Scientist: The target is a polymerase nucleotidyl transferase domain-containing protein from Thermodesulfobacteriales.

Target sequence: MANNNKWTQKLRKLLNEFCEKNKVEEVEVYLFGSRAWGKPMRASDFDLVIKGPSYIISELREFLEESTFPYEVDVVWWEELSDELRKKILTQGEKWI

Starting binder: PLQILLEEFVETAPNGDEYVGQLFRIPAAPERPYRVLFERFRRDAAGNRVRQVLLDRSKMTEDQALELFENHVEATLDEL

Predicted structure:
Amino acid sequence: MANNNKWTQKLRKLLNEFCEKNKVEEVEVYLFGSRAWGKPMRASDFDLVIKGPSYIISELREFLEESTFPYEVDVVWWEELSDELRKKILTQGEKWI
Amino acid sequence: PLQILLEEFVETAPNGDEYVGQLFRIPAAPERPYRVLFERFRRDAAGNRVRQVLLDRSKMTEDQALELFENHVEATLDEL
């Protein structure tokens, strides 16, 4: 309910902070998984996919690990996904960047 | 002492699960001496108290650890 929106907004703010600090350009970020197409009720992880240069994945993971965000954030690279999952993300995911 | 308890959060969920959060200072680690521990205790069908570690993070500054502790308290309360 309202708590998912608050933590979703905080994570989006962290992502924008990351992109600003690192001068990240030409990247797309999608929320997928249970928080996008399921019904996340409790301590569900956030699943993010990054469409962009591969170096961003490890840098974003490190940034998030050093943060104080209280939920786990799984960061995956677009190029590592199956075609089936990519299609689902484009139709049922949430584009954040 | 090996660690000094500075703050404690205890809450019981409606289903009977108990949540315990603790903030520690570790004197032997003067540069980044803070630790945050969050646990859940749940009774199984036999009545045994089962412990699950939800978070155990060390090597933090005071400000980082306090913010992490407060965020996890807030997230826990939001989910009750």

Colleague: All structures and binding effects here are model predictions, so experiments could show something different.

Scientist: The first trial is A75E, in the binder's helix. How does it fare?

Colleague: It ranks far lower than the starting design. The small A75 nestles against the target's W7, P70 and Y71, whereas with glutamate there is no reliable model of the complex. A longer, charged side chain probably has trouble fitting among those rings.

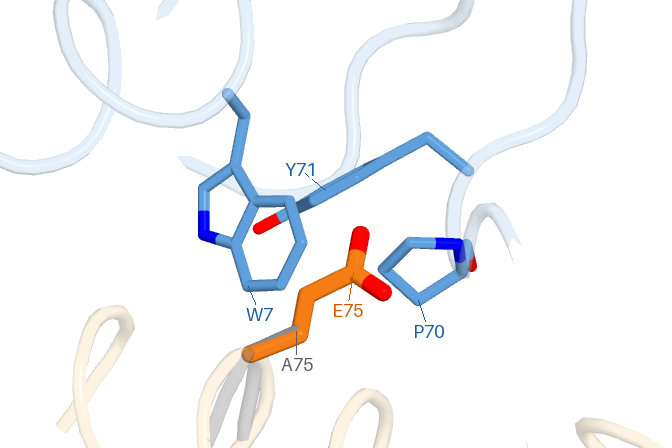
A75E laid onto the parent's pose near target W7, P70 and Y71, with the old side chain gray, the new one orange and target residues blue. Dashes in these pictures mark polar contacts in a single prediction; the text counts only contacts that most of the models share.

Scientist: What about D78I, one turn along the helix?

Colleague: That is a predicted loss. D78 forms a salt bridge with the target's K6 and a hydrogen bond with its W7. Isoleucine can do neither and only grazes those residues, so it seems to offer little in exchange.

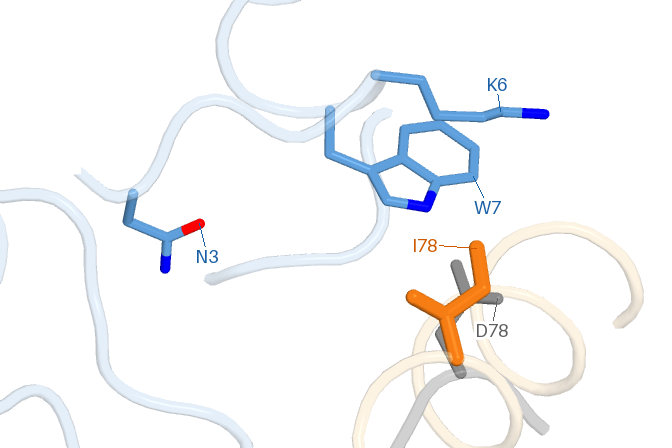
D78I with target N3, K6 and W7.

Scientist: And N71F, in the same helix?

Colleague: It is expected to be a much weaker binder. N71 rests against the target's W7 and P70 and hydrogen-bonds to T68, including its backbone. Phenylalanine leaves the binder without a dependable placement, plausibly because the ring is bulkier and cannot make those bonds.

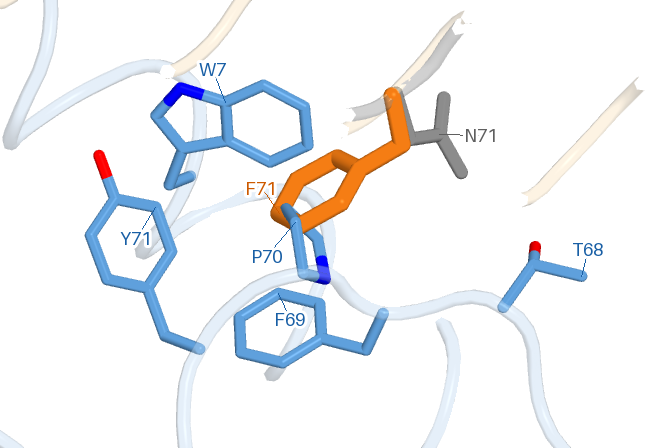
N71F laid onto the parent's pose, with target W7, T68, F69, P70 and Y71.

Scientist: What does L2P do, near the binder's N-terminus?

Colleague: It ranks lower. Neither leucine nor proline keeps in contact with the target from this loop, so the contacts don't explain it. Proline restricts the backbone and might disturb the binder's own fold.

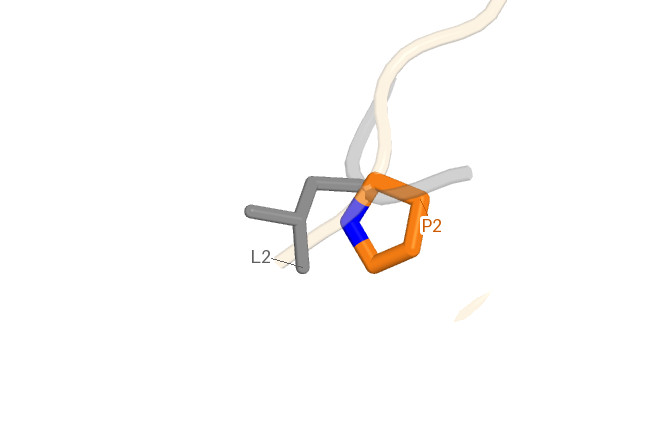
L2P, with the old binder laid onto the new pose and no target residue close enough to draw.

Scientist: How about N15D, in another binder loop?

Colleague: This is a predicted gain, and it becomes the parent for the next trial. N15 has no lasting contact with the target, but D15 forms a salt bridge with the target's R42. The binder's R40 also picks up a hydrogen bond to that arginine's backbone. Aspartate adds a negative charge with almost no change in shape, which may help anchor this target loop.

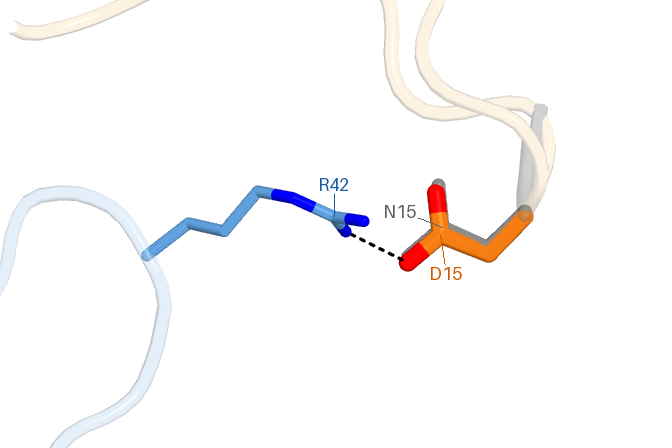
N15D beside target R42, with the old binder laid onto the new pose.

Scientist: On that parent, what happens with E79L, near the end of the helix?

Colleague: The predicted loss is large. E79 lies against the target's R42 and Y71 and hydrogen-bonds to Y71 and the backbone of A43. Leucine keeps a backbone hydrogen bond to R42 and leans on R42 and A43, but gives up the other bonds and the Y71 contact.

The binder's D15, Y19 and R40 also let go of the target's R42, while its E74 gains contact with the target's K6. The glutamate appears to help organize the whole patch around R42.

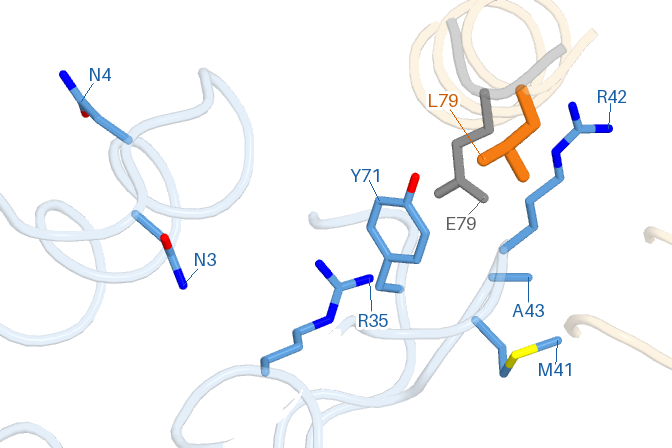
E79L with target N3, N4, R35, M41, R42, A43 and Y71.

Scientist: What if N71F is made with D15 present?

Colleague: Again it ranks far lower, with no trustworthy bound arrangement. The added salt bridge evidently cannot make up for replacing an asparagine that fits against the target's W7 and P70 and bonds to its T68.

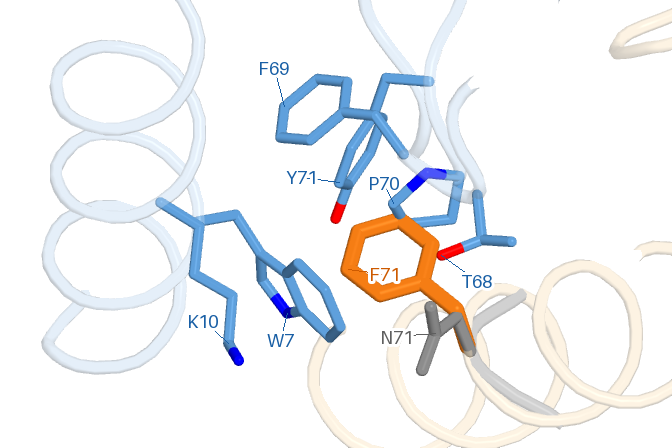
N71F laid onto the parent's pose, with target W7, K10, T68, F69, P70 and Y71.

Scientist: And a smaller residue there, N71T?

Colleague: That too is expected to bind much more weakly. Threonine still touches the target's W7 and P70, but the hydrogen bonds to T68 disappear, as does a contact between binder D78 and target N3. So bulk alone is unlikely to explain the trouble at this position. Asparagine's amide seems to have a reach and geometry that neither replacement supplies.

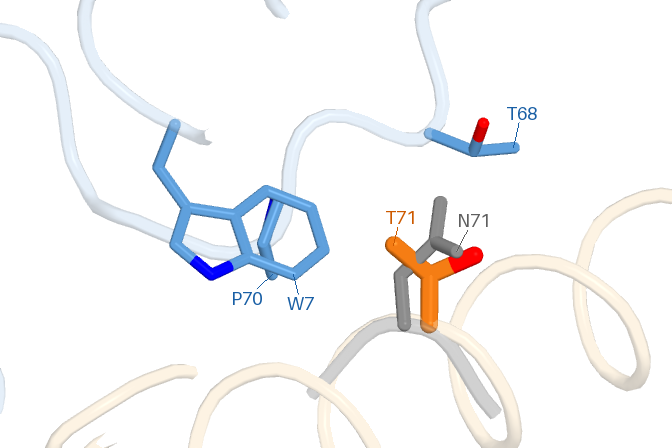
N71T with target W7, T68 and P70.

Scientist: How does Q64T compare, early in the helix?

Colleague: It ranks about level with the parent, which is kept. Q64 hydrogen-bonds to the target's E66, including its backbone, while threonine only brushes T68. The salt bridge from binder R32 to target E66 goes too, along with the contact from binder L55 to target E72. These links seem dispensable in this variant, though the contacts don't show why.

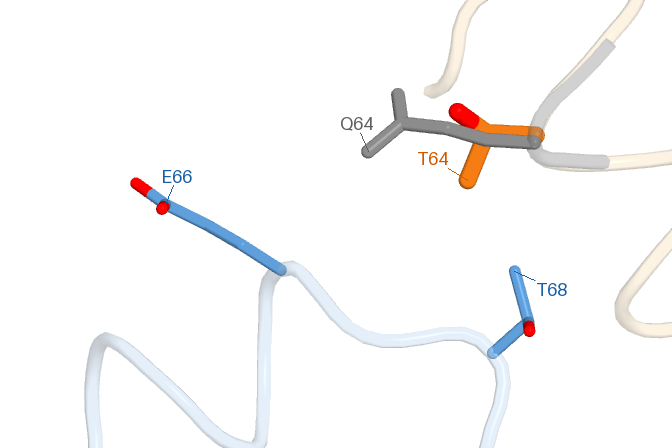
Q64T with target E66 and T68.

Scientist: What does an aromatic ring do in E79F?

Colleague: It gives a predicted loss. Phenylalanine sits against the target's R42 and A43, but lacks glutamate's hydrogen bonds and its contact with Y71. The binder's R40 and L55 also lose hold of the target's R42 and E72, respectively. The drop is smaller than with leucine, yet nonpolar contact again looks like a poor substitute for the carboxylate.

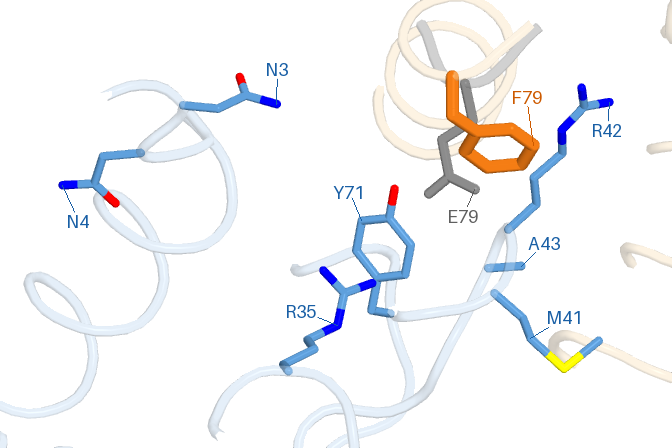
E79F with target N3, N4, R35, M41, R42, A43 and Y71.

Scientist: And E67H, also on the helix?

Colleague: No real change is predicted, so the parent stays. E67 both touches and hydrogen-bonds to the target's T68, and histidine keeps only the touch. Binder D78 also loses contact with target N3. This particular hydrogen bond apparently contributes little, or histidine compensates for it.

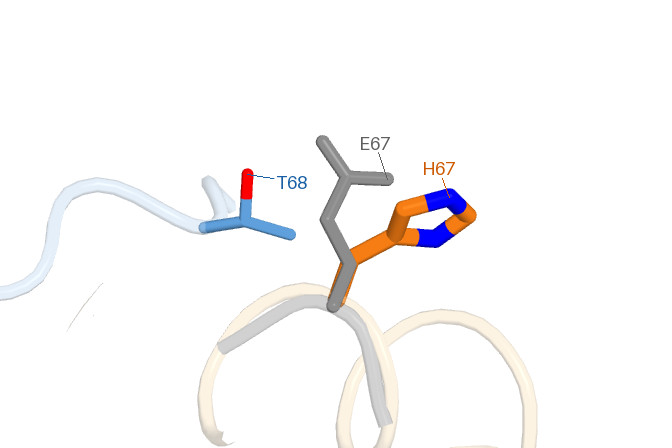
E67H with target T68.

Scientist: What about L55I, on the binder's fourth strand?

Colleague: It ranks much the same and is not carried forward. Leucine lies against the target's E72, and isoleucine reaches P70 as well, while binder E79 gains a salt bridge with target R35. The two side chains are similarly sized and nonpolar, which may be all this spot needs. Extra contacts need not raise the ranking.

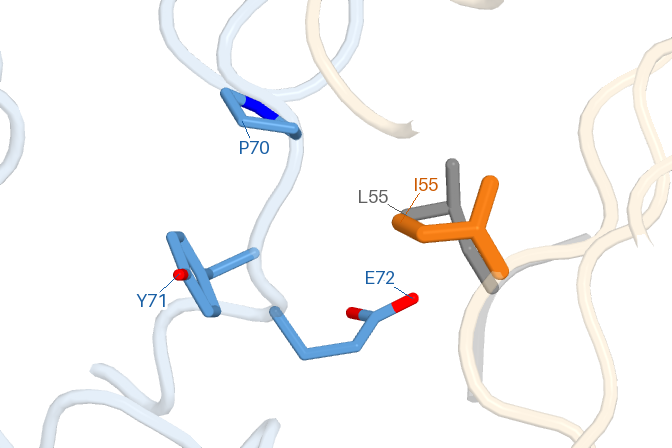
L55I with target P70, Y71 and E72.

Scientist: What comes of H72G, in the middle of the helix?

Colleague: It is expected to be a stronger binder and becomes the parent, retaining D15. Histidine only skims the target's P70, and glycine is just as marginal against P70 and R42. Binder D78 loses its contact with target N3. Glycine usually destabilizes helices, but removing the ring might let the surfaces settle together. That is a guess, as the contacts show no clear cause.

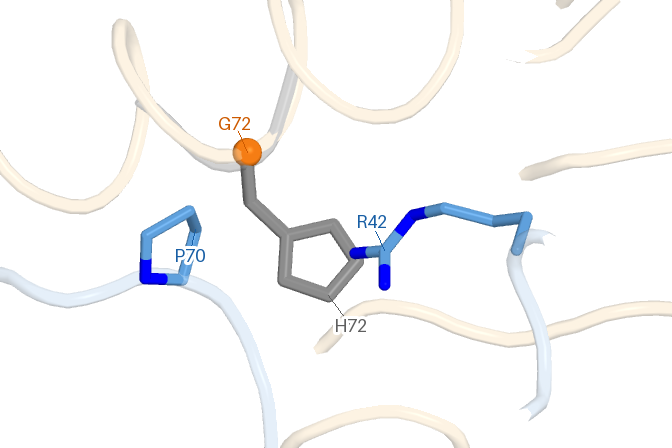
H72G with target R42 and P70.

Scientist: With those mutations in place, how does Q64V fare?

Colleague: It ranks far lower. Valine cannot make glutamine's side-chain hydrogen bonds to the target's E66, and no convincing complex emerges. Threonine, nearly the same shape, lost those bonds and was tolerated, so their loss cannot be the whole story. The position may need some polarity, although the two trials have different parents.

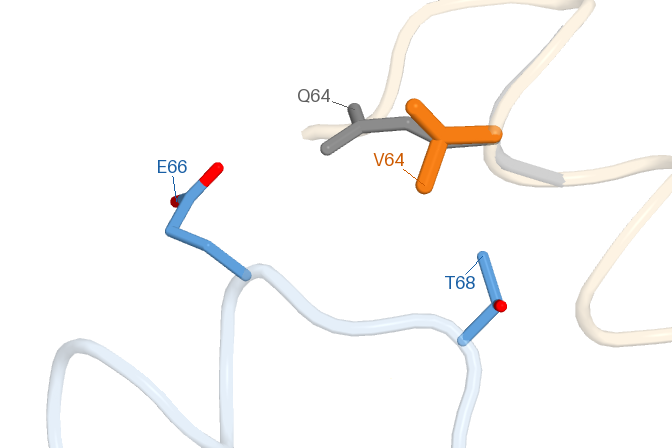
Q64V laid onto the parent's pose, with target E66 and T68.

Scientist: And L68F, one turn further along?

Colleague: Predicted binding weakens. Leucine fits against the target's T68 and P70, while phenylalanine keeps only T68. The binder's R57 also loses hydrogen bonds to the target backbone at S67 and F69, and its Q64 loses one to E66. The larger ring may nudge this stretch of the interface out of alignment.

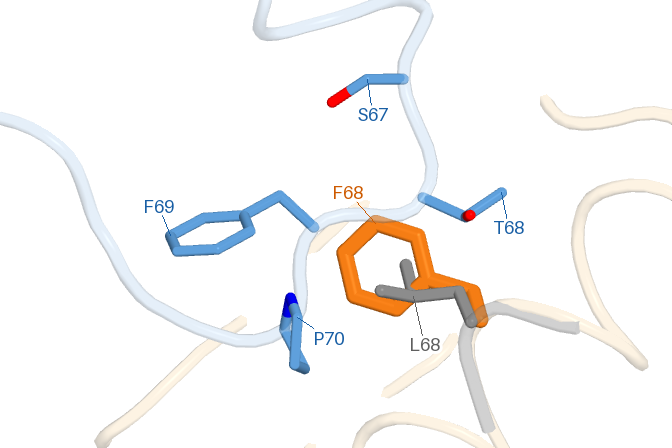
L68F with target S67, T68, F69 and P70.

Scientist: What does reversing a charge do, with E79K?

Colleague: It brings a large predicted loss. In this parent, E79 makes a salt bridge with the target's R35, and both contacts and hydrogen-bonds to R42 and Y71. With lysine, the binder has no credible position on the target. A positive charge near those arginines is probably repelled, and like leucine and phenylalanine, lysine cannot accept hydrogen bonds through its side chain.

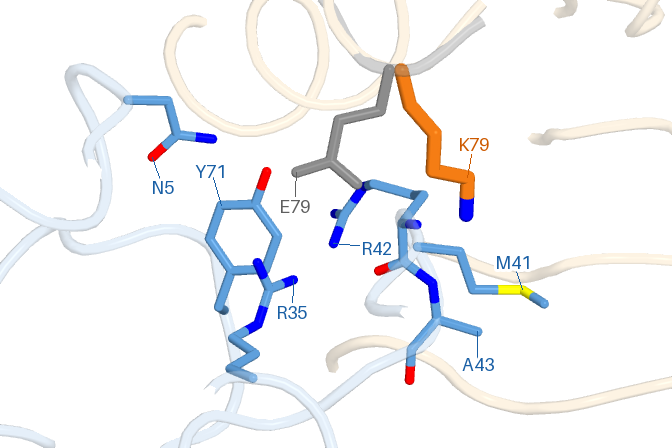
E79K laid onto the parent's pose, with target N5, R35, M41, R42, A43 and Y71.

Scientist: How about K59M, in the loop before the helix?

Colleague: It ranks higher and is kept. Neither residue stays in touch with the target, and binder R57 actually loses its hydrogen bond to the backbone of target F69. The interface contacts don't account for the gain. Methionine might suit the binder's own structure better.

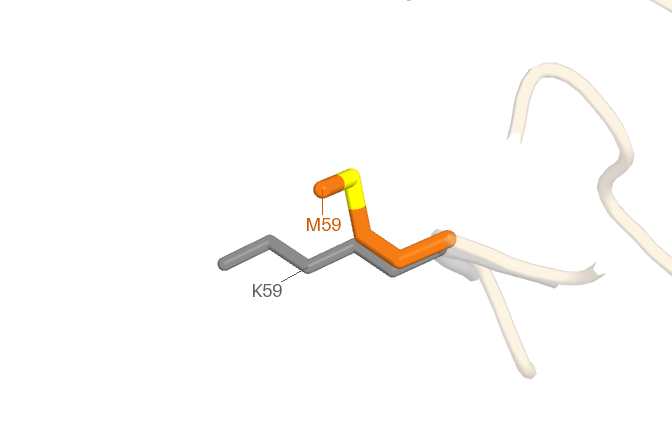
K59M, with no target residue close enough to draw.

Scientist: Which design is best overall?

Colleague: The one carrying N15D/H72G/K59M. It ranks far above the starting design, and its interface is predicted with confidence.

Final binder: PLQILLEEFVETAPDGDEYVGQLFRIPAAPERPYRVLFERFRRDAAGNRVRQVLLDRSMMTEDQALELFENGVEATLDEL

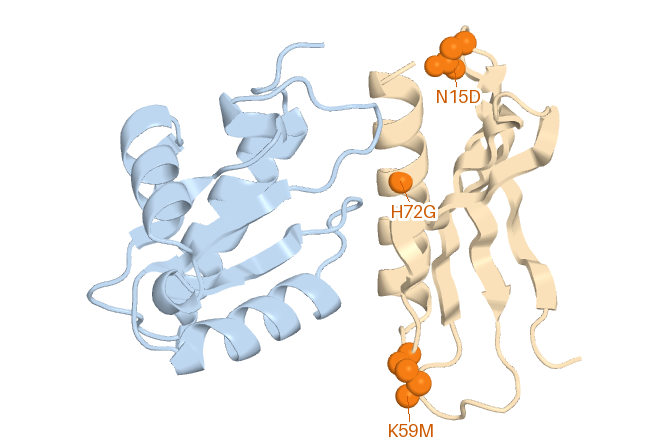
The whole final complex, with the target pale blue, the binder pale orange and side chains that differ from the start shown as orange spheres.

Scientist: So what does this target want from a binder?

Colleague: The predictions favor a helix that fits closely against the target's W7, T68, P70 and Y71. On the binder, that means asparagine at 71 to hydrogen-bond with T68, a small alanine at 75 among the rings, and leucine over phenylalanine at 68.

They also favor acidic side chains facing the target's basic ones. Binder D78 pairs with target K6, as does E74, which is untested. Binder D15 pairs with target R42, and E79 ties into target R42, A43 and Y71.

There is more freedom at binder 55, where isoleucine is tolerated, and at 67, where histidine is. Position 64 seems to prefer a polar residue. Glycine at 72 and methionine at 59 are favored for reasons that remain unclear.

In the binder, the predictions argue against nonpolar replacements at 64, 78 and 79, lysine at 79, glutamate at 75, proline at 2, and giving up the amide at 71.